# Reading a nanobody's interface with a RelE/StbE toxin

The target is an addiction module toxin of the RelE/StbE family from Eggerthellaceae, possibly a single domain of it.

Target sequence: MYRSINSPAFERDVKKCMKKHWDMGSFKAAISAILHSDEEPIPLKYNDHALSGNLQGKRELHVKGRTSDWLIMYEIVDGVVGFARTGGHDDLF

Starting nanobody, numbered sequentially along its chain: QVQLQESGGGLVQPGGSLRLSCAASGTDVSLDFMGWYRQAPGKERELVASILIEDMRLYAESVEGRFTISRDNVKNTLYLQMNSLKPEDTAMYYCRDLVSGSWGQGTQVTVSS

Every structure and binding effect described here is a computed prediction, not a measurement.

## 1. F33W and L98V

The binder's F33, in CDR1, rests against target F27 and K28, while L98, in CDR3, meets target M18 and M24. What happens when F33W enlarges one and L98V shortens the other?

Predicted affinity decreases sharply, and the model finds no reliable pose. Either change could spoil the fit, so the starting sequence remains the working design.

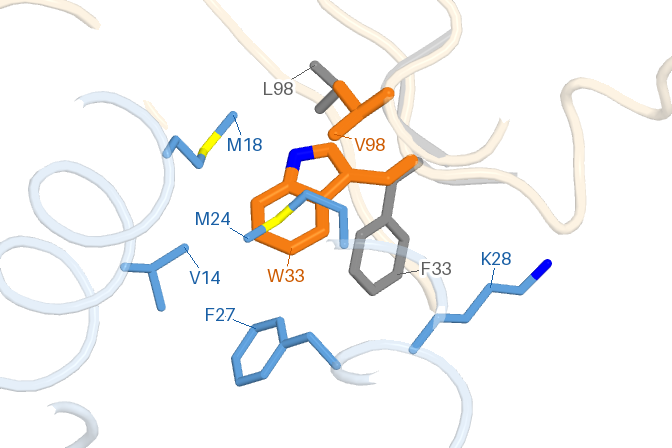
F33W and L98V overlaid on the earlier pose near target M18, M24, F27 and K28, with old side chains gray, new ones orange and target residues blue. These views use one predicted model apiece and draw its polar contacts as dashes; some don't hold up in repeat predictions, and the text doesn't count them.

## 2. L98F

Would the phenyl ring of L98F suit target M18 and M24, the methionines that the binder's leucine touches?

This variant scores below the working design and cannot be placed with confidence. Both side chains are hydrophobic, so shape is the likely issue: a broad, rigid ring may not fit where leucine does.

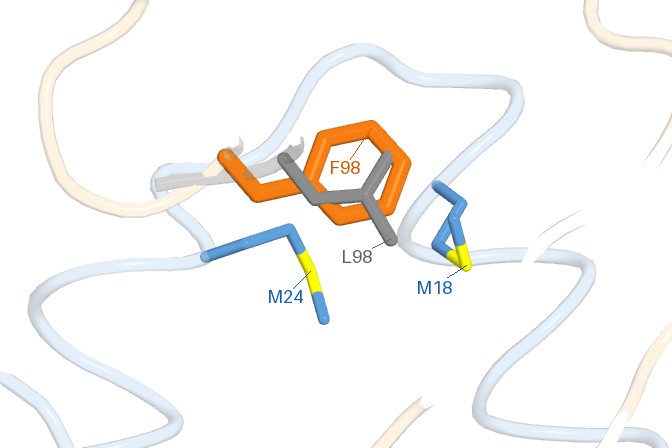
L98F beside target M18 and M24.

## 3. F33E and R96T

F33E puts an acid in place of the binder's ring on target F27 and K28. R96T changes a CDR3 residue with no lasting target contact. Can a charge near the lysine stand in for packing?

The pair is predicted to impair binding severely, and no dependable pose emerges. Glutamate is probably a poor cover for F27 and the lysine's hydrocarbon stem, although R96T may contribute.

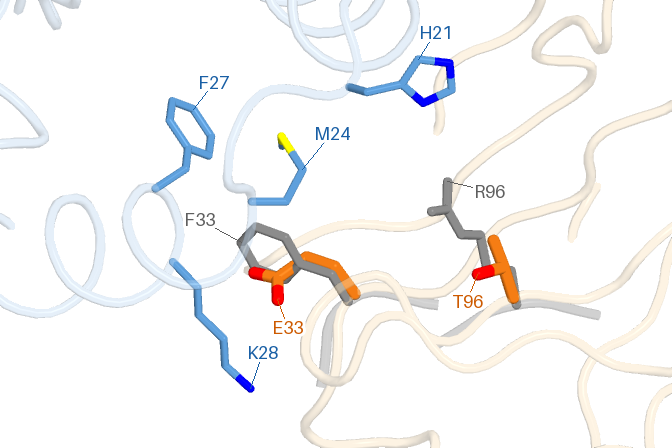
F33E and R96T with target H21, M24, F27 and K28.

## 4. L52W and I53Y

In the binder's CDR2, L52 only grazes target V14, and I53 lies against target I31 and L35. How does the loop take two aromatics, L52W and I53Y?

The variant scores far below the working design, with no trustworthy placement. The combined bulk may crowd the loop, but neither ring can be judged separately.

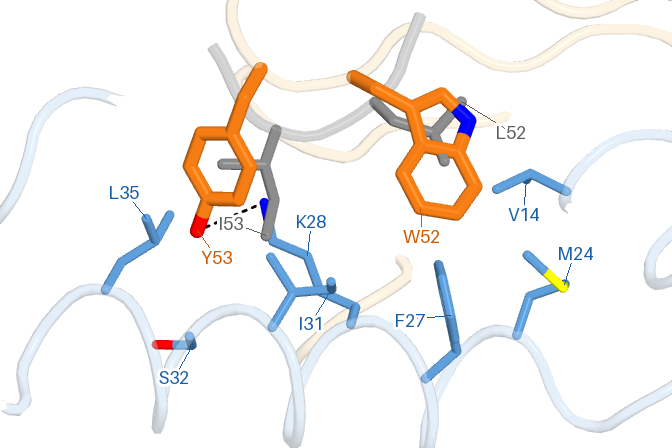
L52W and I53Y among target V14, F27, I31 and L35.

## 5. I53F and R96K

What if I53F replaces the binder's isoleucine on target I31 and L35, while R96K swaps one positive residue for another at a position with no steady contact?

Predicted affinity increases greatly, and both changes enter the working design. F53 keeps target I31 and trades L35 for F10 and F83, while K96 still makes no steady contact. The ring plausibly fills a hydrophobic patch between the target's helices and a strand, though this pair does not isolate its effect.

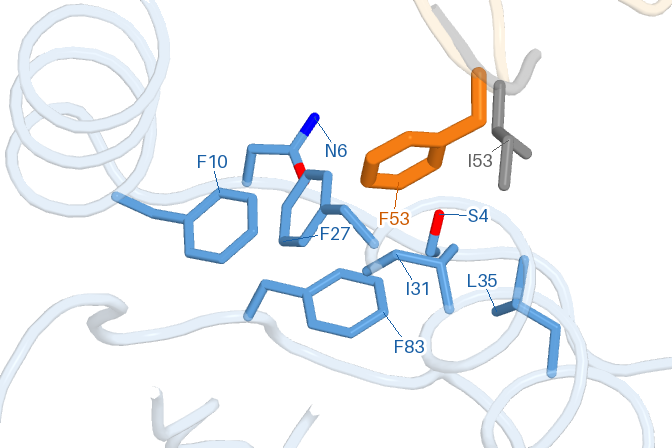
I53F with target F10, I31, L35 and F83.

## 6. F53N

The binder's F53 now sits among target F10, I31 and F83. Can the small amide of F53N serve there?

This change is predicted to impair binding greatly, and the pose becomes uncertain. Asparagine likely covers too little of the patch, and its polar group would gain little from such oily neighbors.

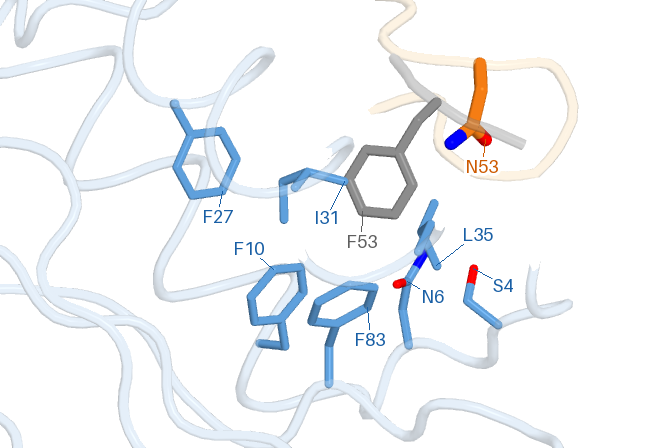
F53N near target N6, F10, I31 and F83.

## 7. L31I and F53I

The binder's L31, in CDR1, hydrogen-bonds to target K28 through its backbone. What follows if L31I is paired with F53I, which restores isoleucine in place of the ring on target F10, I31 and F83?

Predicted affinity decreases steeply. The backbone bond survives, but I53 returns to target I31 and L35, giving up both phenylalanines. Since K96 is still present, this supports the ring as the source of the earlier gain, with L31I a remaining unknown.

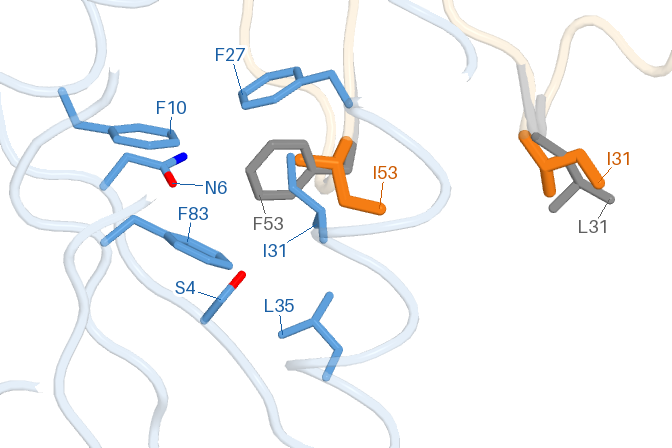
F53I, from the variant that also carries L31I, with target F10, I31, L35 and F83.

## 8. V99T

In CDR3, the binder's V99 lies against target G25 and K28. V99T keeps nearly the same shape but turns a methyl into a hydroxyl. Does that matter?

The variant scores below the working design. T99 holds K28 but loses G25, even as binder F33 and L52 pick up target M24. The hydroxyl may be costly to bury without a hydrogen-bond partner.

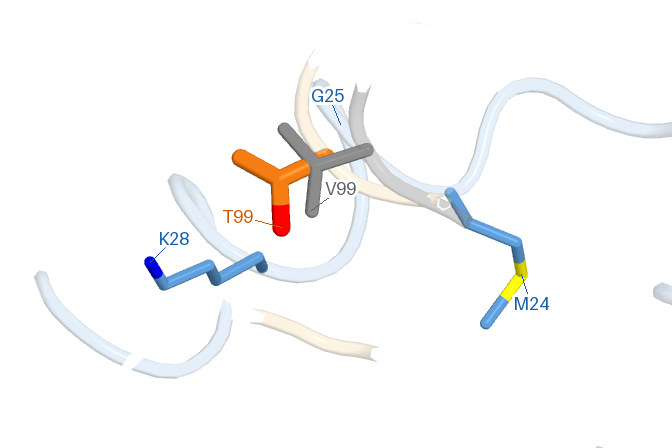
V99T beside target M24, G25 and K28.

## 9. L31I and L52M

The binder's L31 bonds to target K28 through its backbone, and L52 just brushes target V14 and M18. What do L31I and L52M do together?

They are predicted to improve binding, and both join the working design. M52 settles against V14 and M18, while binder I31 only skims K28 in this model. Methionine's longer, flexible chain probably closes a gap, although the credit cannot be divided with certainty.

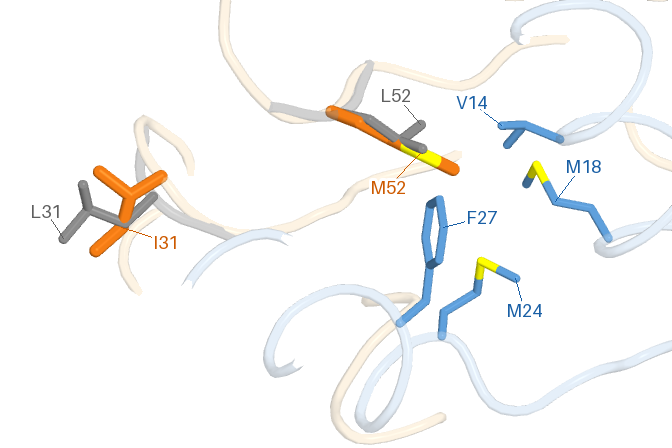
L52M, from the variant that also carries L31I, with target V14, M18, M24 and F27.

## 10. L98V

On its own, L98V trims one carbon from the binder's leucine on target M18 and M24. How much can a single carbon count?

Predicted affinity decreases by a large margin. V98 still touches both methionines, and binder F53 loses a contact with target N6, which hardly explains so large a drop. Given the phenylalanine result, this site seems particular about leucine's length and shape.

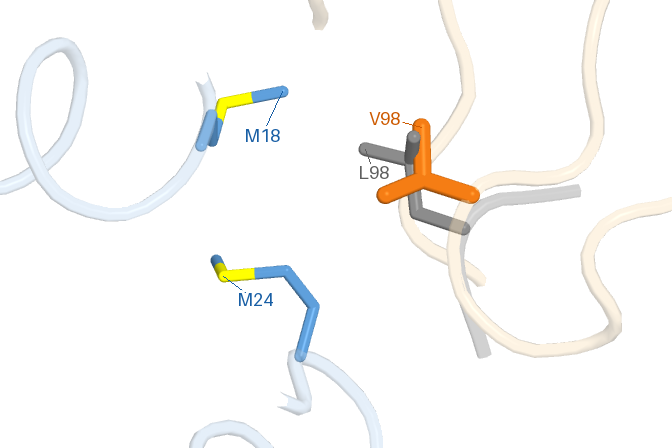
L98V beside target M18 and M24.

## 11. F33E and F53M

The binder's F33 covers target F27 and K28, and F53 touches target N6, F10, I31 and F83. What becomes of the interface with F33E and F53M?

This variant scores far below the working design and yields no credible pose. Removing both rings probably strips away too much packing, but their shares cannot be separated.

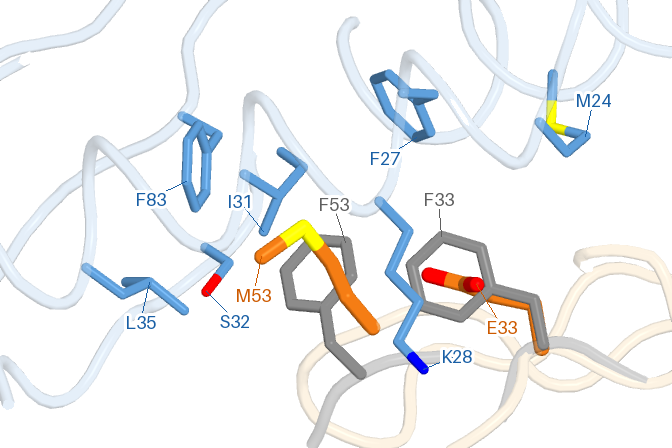
F33E and F53M overlaid on the earlier pose near target F27, K28, I31 and F83.

## 12. E54Q

The binder's E54, in CDR2, hydrogen-bonds to the backbone of target S4. E54Q keeps its length and removes its charge. Which form suits this spot?

Glutamine is predicted to improve binding and is carried forward. Q54 bonds to the backbone of target Y2 and S4 and to the S4 side chain, and leans on R3. Elsewhere, binder S50, F53 and M56 lose touch with target M18, N6 and E11, respectively. An amide can donate as well as accept hydrogen bonds, which likely suits this exposed backbone.

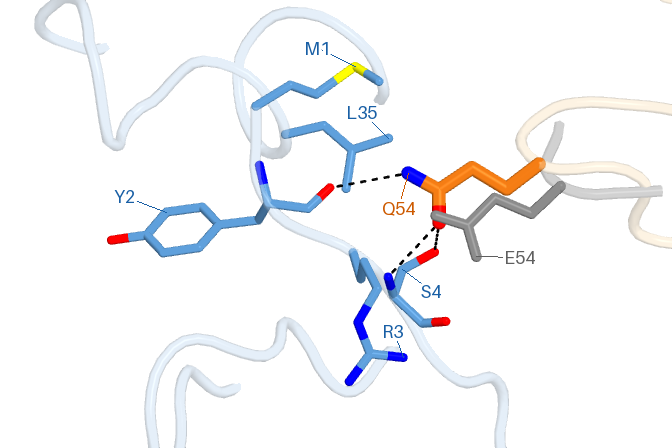
E54Q with target Y2, R3 and S4.

## 13. I31Y

The binder's I31 reaches target K28 by a backbone hydrogen bond in the working design. What does the much larger side chain of I31Y do?

Predicted affinity is essentially unchanged, so isoleucine stays. Y31 makes the same bond, suggesting that the main chain does the work here.

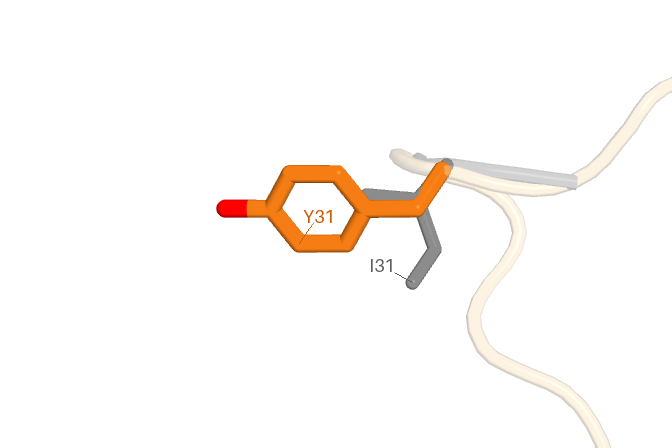
I31Y, with no target residue close enough to be drawn.

## 14. F53N and Y59T

F53N replaces the binder's ring on target F10, I31 and F83. Y59T changes a CDR2 residue whose backbone bonds to target K15. How does this combination fare?

It is predicted to impair binding severely, leaving no convincing pose. F53N alone did the same on an earlier working design, so little can be learned about Y59T.

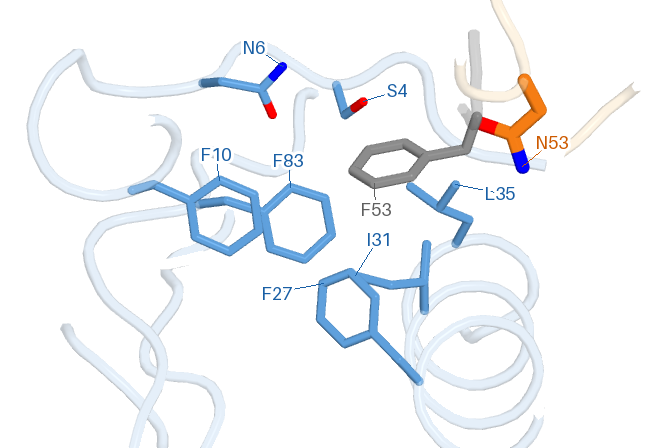
F53N, from the variant that also carries Y59T, overlaid on the earlier pose near target F10, I31 and F83.

## 15. F53Y

What if F53Y adds a hydroxyl to the binder's ring among target F10, I31 and F83?

The variant scores about level with the working design, which keeps phenylalanine. Y53 retains I31 and F83, and both touches and hydrogen-bonds to target N6, but neither it nor binder M56 now rests on F10. The polar gain and the packing loss appear to cancel.

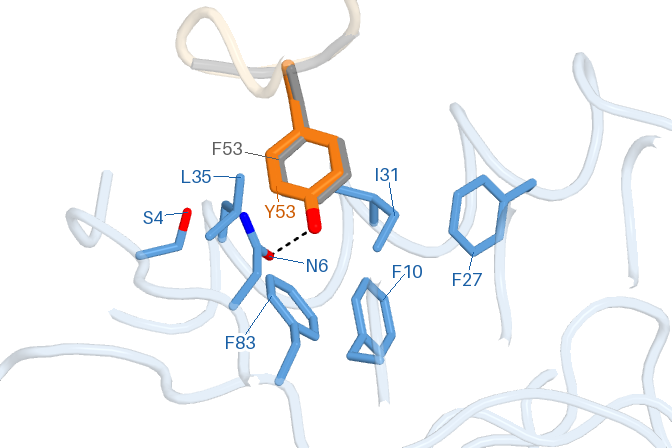
F53Y with target N6, F10, I31 and F83.

## 16. V99A

V99A cuts the binder's valine on target G25 and K28 down to a methyl group. How does the interface respond?

Predicted affinity holds about steady, and valine is retained. A99 makes only faint contact with target M24, G25 and K28, and binder I31 loses its backbone bond to K28. Compared with threonine, this suggests that polarity matters more than size at position 99.

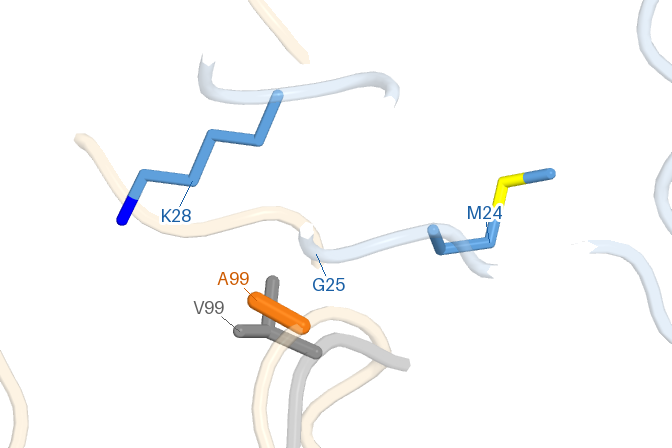
V99A beside target M24, G25 and K28.

## 17. F53Y and Q54E

The binder's F53 sits on target F10, I31 and F83, while Q54 bonds to target Y2 and S4 and lies along R3. What results from combining F53Y with Q54E?

The pair scores below the working design. Y53 behaves as before, but E54 loses the hydrogen bonds and barely reaches Y2, R3 and S4. Binder S50 and M56 regain target M18 and E11, while M56 leaves F10. Since F53Y alone was neutral, glutamate is the likely cause, despite the positive R3 nearby.

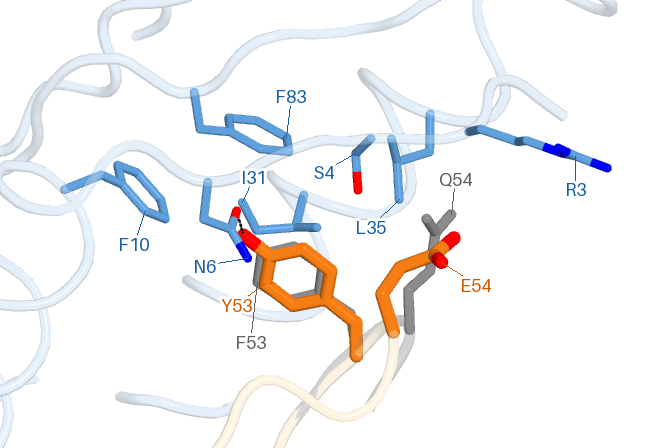
F53Y and Q54E with target R3, S4, N6, F10, I31 and F83.

## 18. F33Y and V99A

F33Y adds a hydroxyl to the binder's ring on target F27 and K28, and V99A shortens the side chain on target G25 and K28. What is their joint effect?

Predicted affinity decreases sharply. The pose shifts, Y33 keeps K28 but loses F27, and A99 only brushes the target. Binder I31 loses its bond to K28, and Q54 lets go of target Y2 and R3. V99A alone was tolerated, which points to the added hydroxyl, perhaps aggravated by the smaller neighbor.

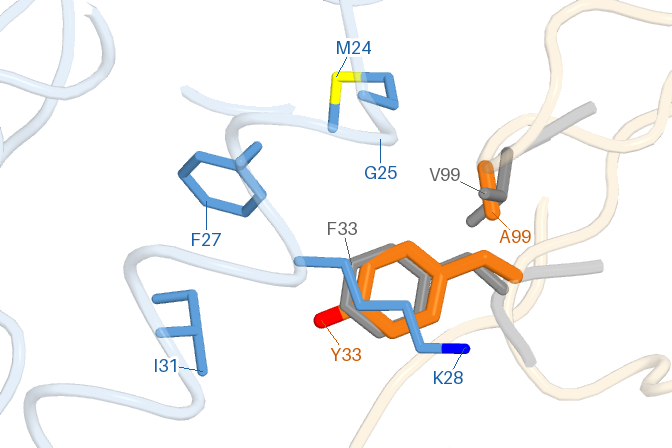
F33Y and V99A with target M24, G25, F27 and K28.

## What this target wants from a binder

The best design is variant 12, which carries L31I, L52M, I53F, E54Q and R96K and scores far above the starting nanobody.

Final sequence: QVQLQESGGGLVQPGGSLRLSCAASGTDVSIDFMGWYRQAPGKERELVASIMFQDMRLYAESVEGRFTISRDNVKNTLYLQMNSLKPEDTAMYYCKDLVSGSWGQGTQVTVSS

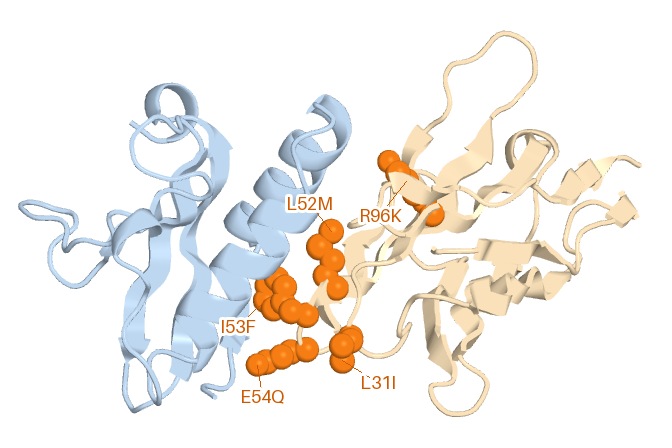
The final complex, with the target pale blue, the binder pale orange and side chains that differ from the start shown as orange spheres.

The predictions favor closely fitted hydrophobic side chains on the target's helical face. Binder position 53 needs an aromatic ring against target I31 and F83, either phenylalanine reaching F10 or tyrosine bonding to N6. Leucine suits position 98 on target M18 and M24, and phenylalanine suits 33 on target F27 and K28. Methionine at 52 appears to fill the space by target V14 and M18. At the edge, they favor glutamine at 54 for bonding to target Y2 and S4.

Other contacts persist but were never changed in isolation: binder D32 forms a salt bridge with target K28, Y59 bonds through its backbone to target K15, and L47, M56 and L58 add hydrophobic packing. Position 31 tolerates isoleucine or tyrosine, and 99 valine or alanine.

The predictions argue against losing the ring at 53, resizing 98, placing a hydroxyl at 99 or an acid at 54. Every variant that replaced F33 also scored far lower, though always alongside a second change, so that ring is best left in place.